A tyrosine stands out among the glutamates on one helix of the target, a Dabb family protein from Cylindrospermum sp. FACHB-282. The binder is a nanobody that meets this helix and the strands beside it. Every structure and outcome here is a computed prediction, and none comes from an assay.

Target sequence: MPQVQHVVLLSFKEEVTTEQITYLFGLLAELQQLIPGITHFSGGPNSSPEGLNQGYTHGFLMTFVSVEARDVYLPHPEHERVKAELNPCIEAVLVFDFDFKS

Starting nanobody: QVQLQESGGGLVQAGGSLRLSCAASGRINIIAYMGWYRQAPGKERELVATIPLFGKTYYADSVRGRFTIARDNAKNTVYLQMNSLNPEDTAVYYCNARLVDRRYFLLERYWGQGTQVTVSS

Structure prediction before any mutation:
């Protein structure tokens, strides 16, 4: 049964502070305890020196135990609650999912 | 390391008021949430109130309208104003904080040692 890597890149509106971004990533990290099937979360600011980030300043990786777990996550009420705080702060977002076997 | 220190508990008559305080000290990054839990003898620890750094406070139904949570971010302190106390509010009250570090966005949870609130009839 393949797992899913859920890769998300973000940039934030100019008025959004580092304190607020850190808070928002805390909300995302907590979803691991609230929604079944999330096996990993990590995130942070871009640390790549290559200049290829195309304006995205932050990112996170969320791993799902299965495609079904990812599909349960997307409309989950706890995920929607986080999005309600996150989305007004976002300038741009890129989402890229892929399946893998460990 | 982060320490949470509660104060303000004690004995009060039914209908009375108390104000609890909890100060966080140590290496503090971002305190995403602060809150209060309580545990009465023979019962499980239950959530009383939380206050996020951004957004809306939460109150358990049993305390809504009687308790008010507030935080002073400059002092890393949370307060719980408890009005119209009744004997069912008797419990050990625990401060809780959820912290997120700025570099790795690691989530950590800390608990205080607890402060006793006793409401006599």
């Amino acid at each position: 049964m393949p797992q899913v890597q859920h890769v998300v890149l973000l940039s934030f509106k100019e008025e959004v502070t580092t304190e607020q971004i850190t808070y928002l990533f805390g909300l995302l990290a907590e979803l691991q305890q609230l929604i079944p099937g999330i096996t990993h979360f990590s995130g942070g600011p871009n640390s790549s020196p290559e200049g290829l980030n195309q304006g995205y300043t932050h990112g996170f990786l969320m791993t799902f135990v299965s495609v079904e777990a990812r599909d349960v996550y997307l409309p989950h009420p706890e995920h929607e609650r986080v999005k309600a705080e996150l989305n007004p702060c976002i300038e741009a977002v890129l989402v890229f999912d892929f399946d893998f076997k460990s | 390391q982060v320490q949470l220190q509660e104060s303000g508990g004690g004995l009060v008559q039914a209908g009375g008021s108390l104000r609890l305080s909890c100060a966080a000290s140590g290496r503090i990054n971002i305190i995403a949430y602060m809150g209060w839990y309580r545990q009465a003898p023979g019962k499980e620890r239950e959530l009383v109130a939380t206050i996020p750094l951004f957004g809306k406070t939460y109150y358990a139904d049993s305390v809504r309208g009687r308790f008010t949570i507030a935080r002073d971010n400059a002092k890393n302190t949370v307060y719980l104003q408890m009005n119209s106390l009744n004997p069912e509010d008797t419990a050990v009250y625990y401060c809780n904080a959820r912290l997120v570090d700025r570099r790795y966005f690691l989530l950590e949870r800390y608990w205080g040692q607890g402060t006793q609130v006793t409401v006599s009839s």

Numbering runs sequentially along each chain, without an antibody scheme. Each step makes replacements in the nanobody's binding loops, CDR1 to CDR3, and is compared with the reference, the best design so far.

## Position 30

What does I30L do in CDR1? It comes out ahead in the prediction and becomes the reference. Isoleucine packs against target E19 and T22, while leucine also reaches Y23, probably because it branches farther from the backbone. Binder F54 also gains contact with target E19.

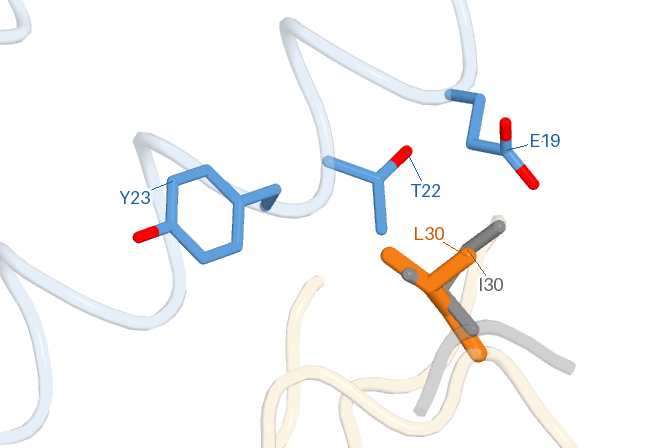
I30L beside E19, T22 and Y23, with the old side chain gray, the new one orange and target residues blue. In every panel, a dashed line is a polar contact in that particular model; the description keeps to bonds found in a majority of the models.

## Positions 33 and 109

How do Y33S and R109A fare together? They are expected to hurt greatly, and the model cannot place the binder reliably. Y33 only grazes target E30, while R109 hydrogen-bonds to target Q33. Shorter side chains may reach neither, but their separate effects are unknown.

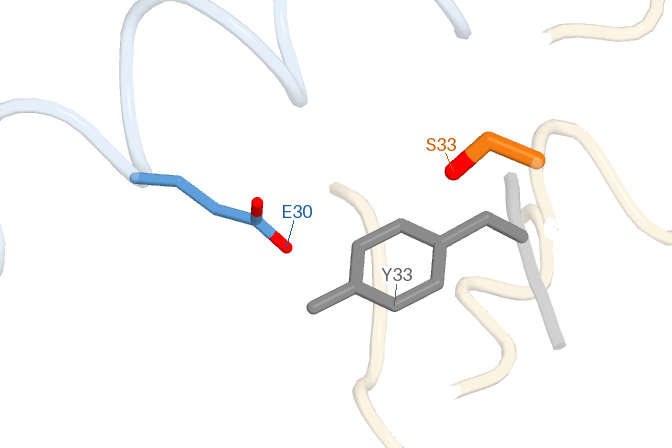
Y33S near target E30.

## Positions 52 and 105

What happens with P52E and F105Y? The variant falls far behind in the prediction, with no dependable pose. P52 rests against target Y23, and F105 lies between the helix (T22, F25) and the strands (G43, G44, P45, H58). Added polarity at either contact could be costly.

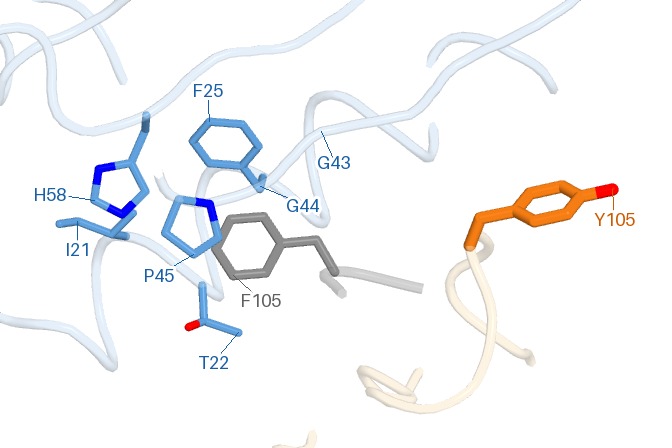
F105Y, overlaid on the reference pose, among target T22, F25, G43, P45 and H58.

## Position 54

What is the effect of F54Y in CDR2? The predicted effect is strongly negative, and no trustworthy pose emerges. F54 packs against target E19, Q20 and Y23, with a backbone hydrogen bond to Y23. These contacts do not explain why an added hydroxyl costs so much.

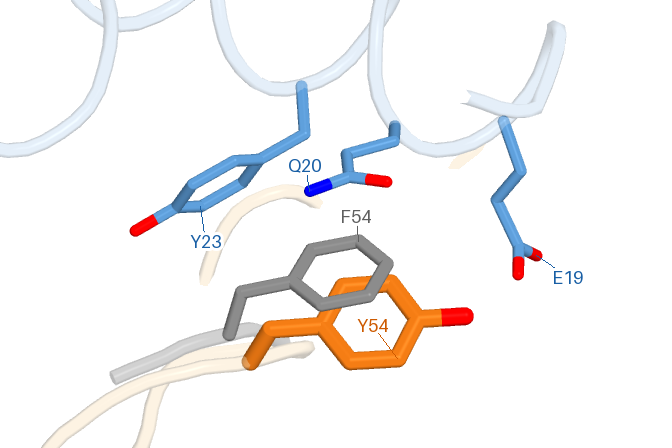
F54Y, overlaid on the reference pose, beside target E19, Q20 and Y23.

## Positions 98 and 109

What about R98N with R109H in CDR3? The prediction is essentially level, so the reference stays. The salt bridge from position 98 to target E30 becomes a hydrogen bond, and H109 only brushes target Q33, to which arginine hydrogen-bonds. Neither arginine seems essential here.

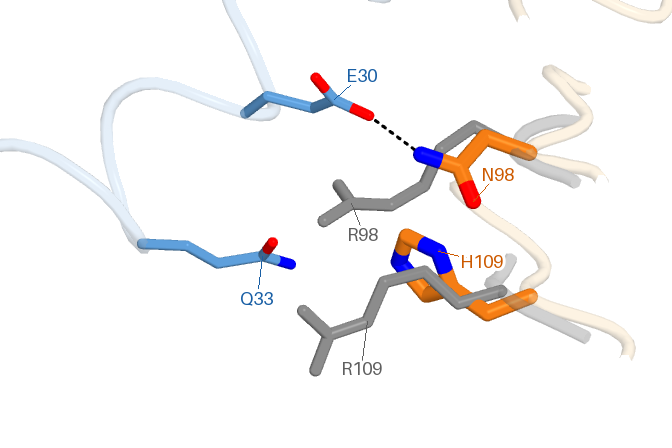
R98N and R109H with target E30 and Q33.

## Positions 100 and 105

How does the design respond to V100A and F105I? Predicted binding is about unchanged, and the reference is retained. Both smaller residues lose steady contact, including valine's packing against target T22 and G26. The binder shifts: L30 leaves the helix, Y33 meets target R81, and Y37 hydrogen-bonds to target E78. The tie therefore describes a different arrangement.

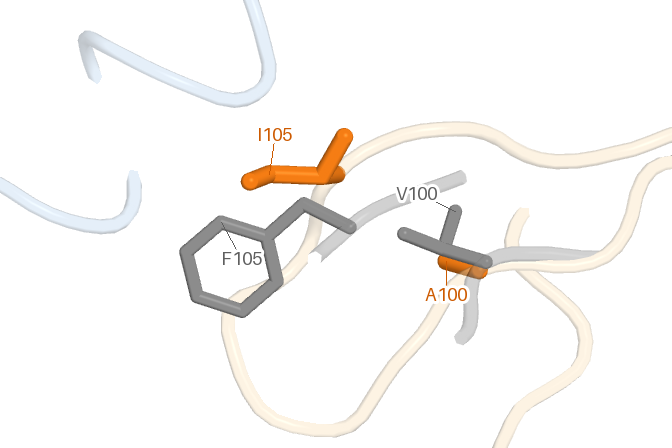
V100A and F105I, with the old binder overlaid on the new pose and no target residue close enough to draw.

## Positions 33 and 102

What do Y33R and R102P do? They are expected to help, and both enter the reference. R33 forms a salt bridge with target E30, which tyrosine only skims. P102 settles against target T22, improving on arginine's glancing contact. Either gain could offset the lost hydrogen bond from binder R109 to target Q33.

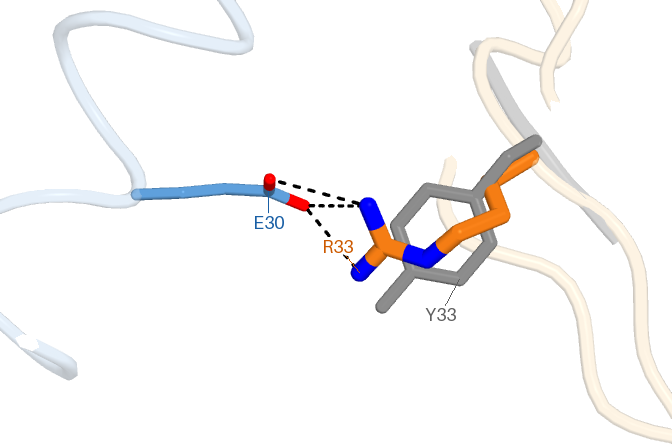
Y33R facing target E30.

## Positions 52 and 103

Where do P52L and R103Q leave the design? It is expected to be a weaker binder. Leucine packs more closely against target Y23, but that tyrosine loses its contact with binder A32 and its hydrogen bond to the F54 backbone. Position 103 remains at the fringe of target P45. Proline may help hold CDR2 in shape.

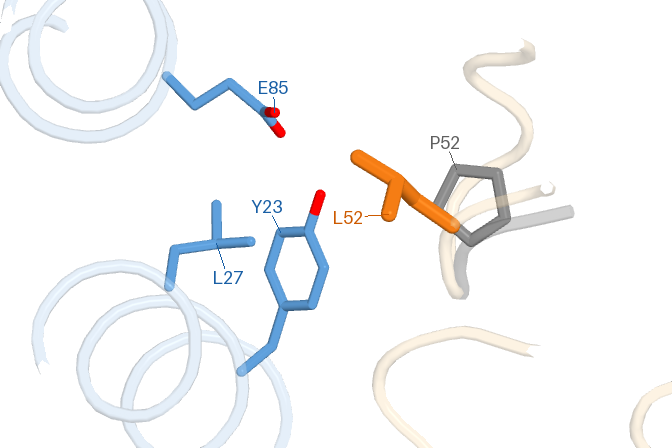
P52L near target Y23, L27 and E85.

## Positions 100 and 105

What follows from V100L and F105N? The pair comes out far behind in the prediction, without a credible pose. Leucine may crowd valine's place against target T22 and G26, while small, polar asparagine is a poor substitute for a ring beside target F25.

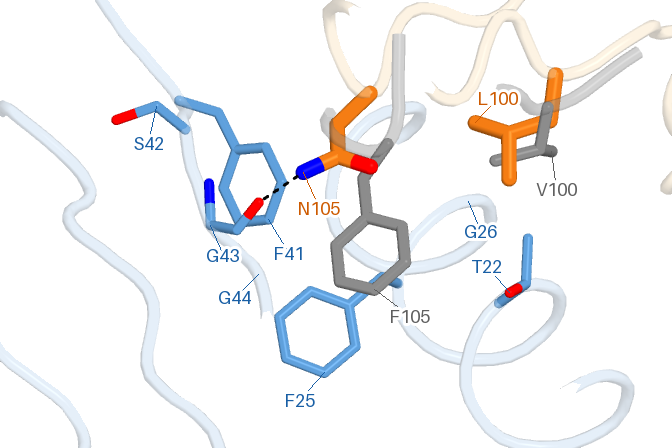
V100L and F105N near target T22, F25, G26 and G43.

## Positions 105 and 107

How do F105L and L107I compare with the reference? Their predicted effect is sharply negative. L105 keeps target F25 and G43 and finds F41, but gives up T22, G44, P45 and H58. I107 keeps target G26 and A29 but loses E30. Binder R33 also loses its salt bridge, and L30 leaves target Y23. Hydrophobicity alone seems insufficient to preserve the fit.

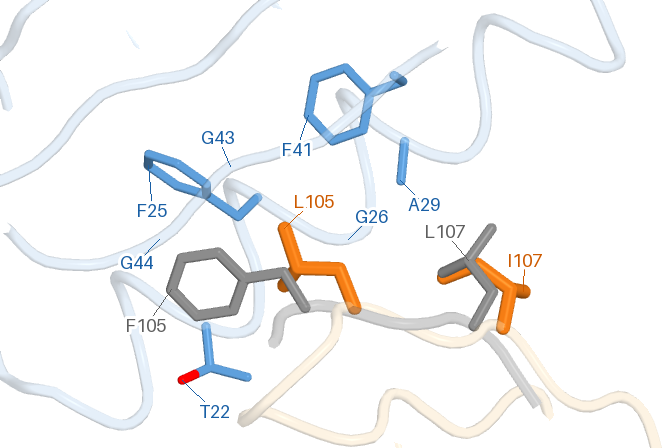
F105L and L107I among target F25, G26, A29, F41 and G43.

## Positions 100 and 105

And V100S with F105M? This is expected to be a much weaker binder, and its placement is uncertain. Serine offers less nonpolar surface to target T22 and G26, and flexible methionine lacks the flat face that phenylalanine presents to the strands. Either could be responsible.

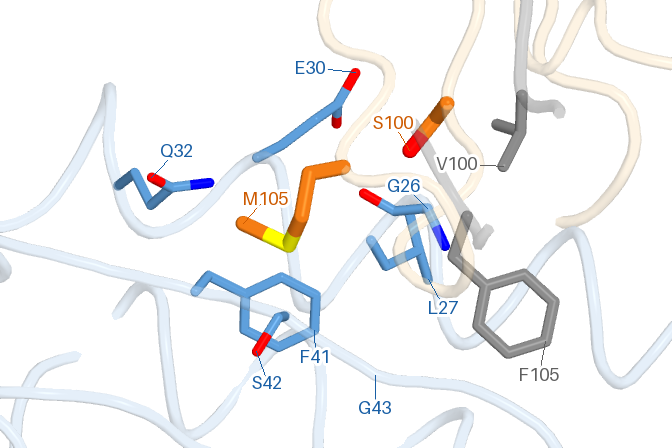
V100S and F105M, overlaid on the reference pose, near target G26, E30, F41 and G43.

## Positions 32 and 58

What comes of A32F and Y58D? The design moves ahead in the prediction and becomes the reference. Alanine touches only target Y23, whereas phenylalanine extends over G26, L27 and E30. Glycine's lack of a side chain plausibly leaves room for the ring. Binder F105 loses target T22, and L107 loses G26. Position 58 makes no steady contact before or after, so F32 is the likelier contributor, though it is not tested alone.

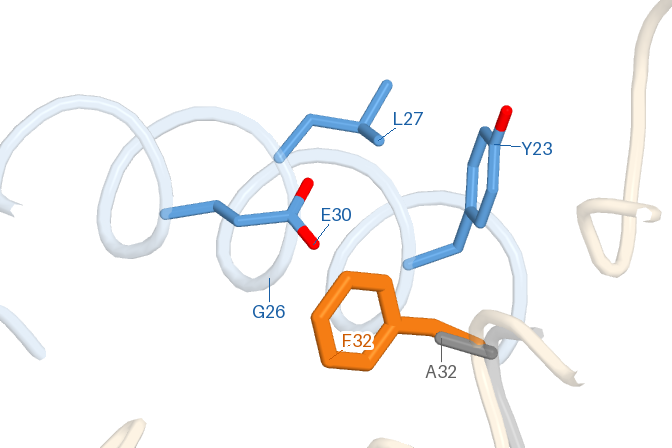
A32F against target Y23, G26, L27 and E30.

## Position 30

What does L30V change? It is expected to hurt. Valine keeps target T22 but loses E19 and Y23. Together with the isoleucine result, this suggests that the position rewards leucine's reach.

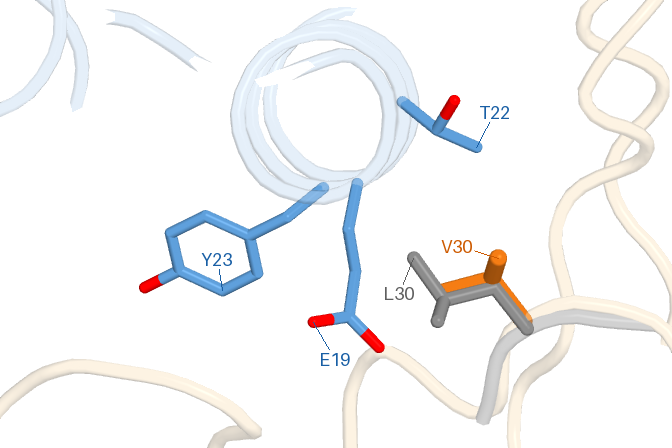
L30V beside target E19, T22 and Y23.

## Positions 32 and 107

How do F32Y and L107Y perform? They come out behind in the prediction. Y32 keeps the ring's packing and adds hydrogen bonds to target E30 and the G26 backbone. Y107 trades target A29 for Q33, and binder R98 loses a hydrogen bond to Q33. The new bonds may not repay the cost of taking polar groups out of water, or Y107 may fit poorly.

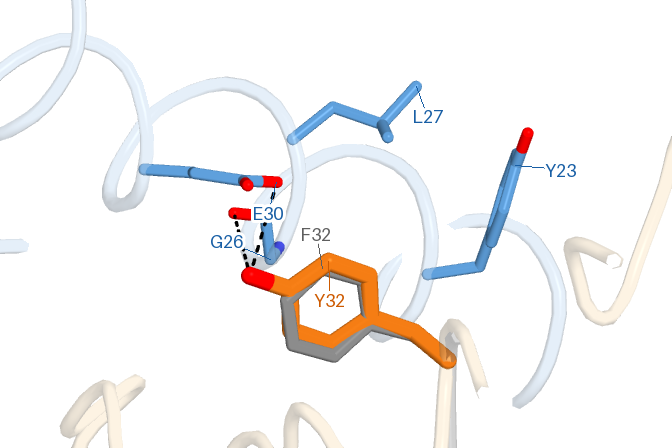
F32Y against target Y23, G26, L27 and E30.

## Positions 54 and 107

What happens when F54Y is paired with L107T? The predicted effect is positive, and both are carried forward. Y54 hydrogen-bonds to target E19 while keeping its Q20 and Y23 contacts. T107 gives up leucine's packing against target A29 and E30, merely brushing G26 and A29. Binder F105 regains target T22, and R98 loses its bond to Q33. Since F54Y alone fares badly earlier, its value appears to depend on T107 or the intervening replacements.

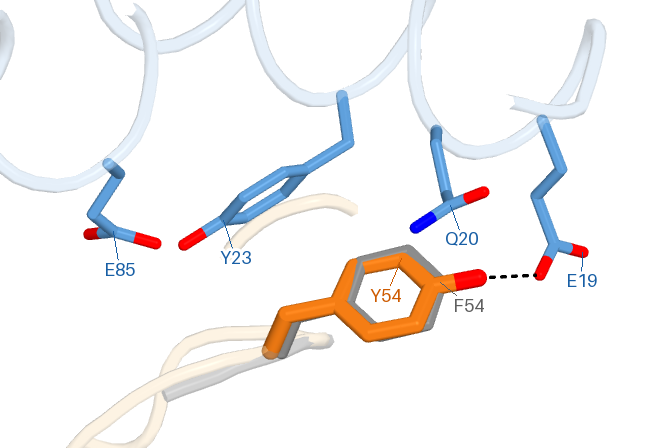
F54Y near target E19, Q20, Y23 and E85.

## Positions 98 and 105

What is the result of R98L and F105Y? A weaker binder is expected. L98 touches target E30 but cannot form a salt bridge, although binder R109 now makes one. Y105 keeps the same neighbours as phenylalanine. The cost could lie in a hydrocarbon beside a charge, or a hydroxyl in a snug space.

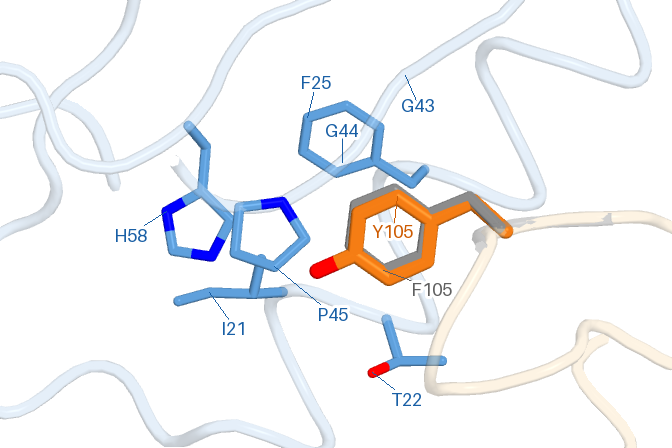
F105Y among target T22, F25, G43, P45 and H58.

## Positions 33 and 104

What do R33H and Y104G bring? The predicted effect is heavily negative, with no reliable pose. Histidine, shorter and mostly neutral, is unlikely to preserve the salt bridge to target E30. Y104 scarcely contacts target G43, but glycine could loosen the loop that carries F105.

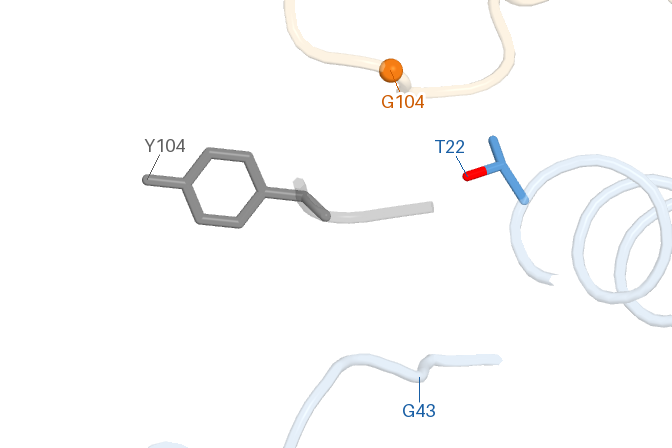
Y104G, overlaid on the reference pose, near target T22 and G43.

## Positions 54 and 55

How does Y54E fare alongside G55L? The pair is expected to hurt severely, leaving the pose unresolved. Glutamate removes the ring against target Y23 and may repel E19. G55 lies just at the edge of target Y23 and E85, where leucine could crowd or strain the loop.

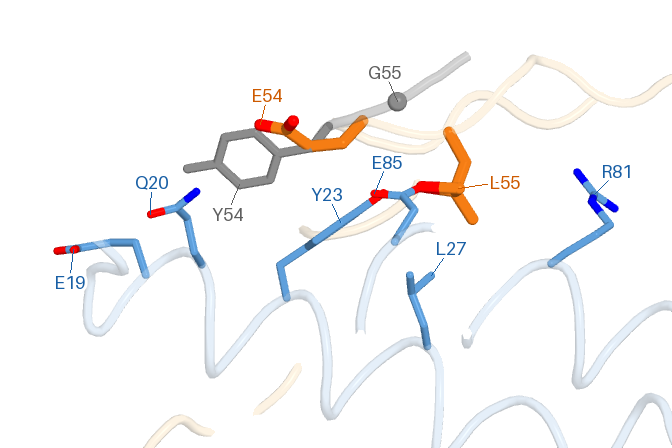
Y54E and G55L near target E19, Q20, Y23 and E85.

## The resulting design

The best design overall carries I30L, A32F, Y33R, F54Y, Y58D, R102P and L107T. It comes out far ahead of the start in the prediction, with a confidently modelled interface. In this model, binder D58 also forms a salt bridge with target R81, a contact not seen when it is introduced.

Final nanobody: QVQLQESGGGLVQAGGSLRLSCAASGRINLIFRMGWYRQAPGKERELVATIPLYGKTDYADSVRGRFTIARDNAKNTVYLQMNSLNPEDTAVYYCNARLVDPRYFLTERYWGQGTQVTVSS

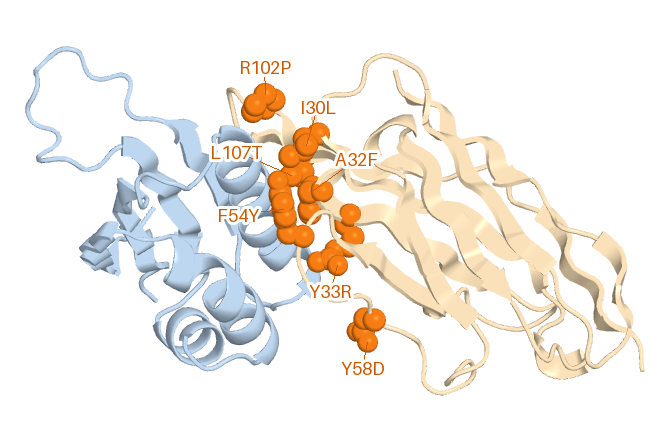
The final complex, with the target pale blue, the binder pale orange and side chains that differ from the start as orange spheres.

The predictions favor surrounding target Y23 with binder L30, F32, P52, L53 and an aromatic residue at 54, where tyrosine suits only some backgrounds. They favor compact, nonpolar V100 against target T22 and G26, and F105 between the helix and strands. Replacing F105, always tried alongside another change, gives at best a tie in a shifted pose. Target E30 is well served by arginines at binder positions 33 and 98, although the latter seems less essential.

The predictions argue against shortening L30, and against combinations that remove the ring at 54, replace R33 with histidine or disturb P52. Extra hydrogen bonds appear worthwhile only when the surrounding fit holds.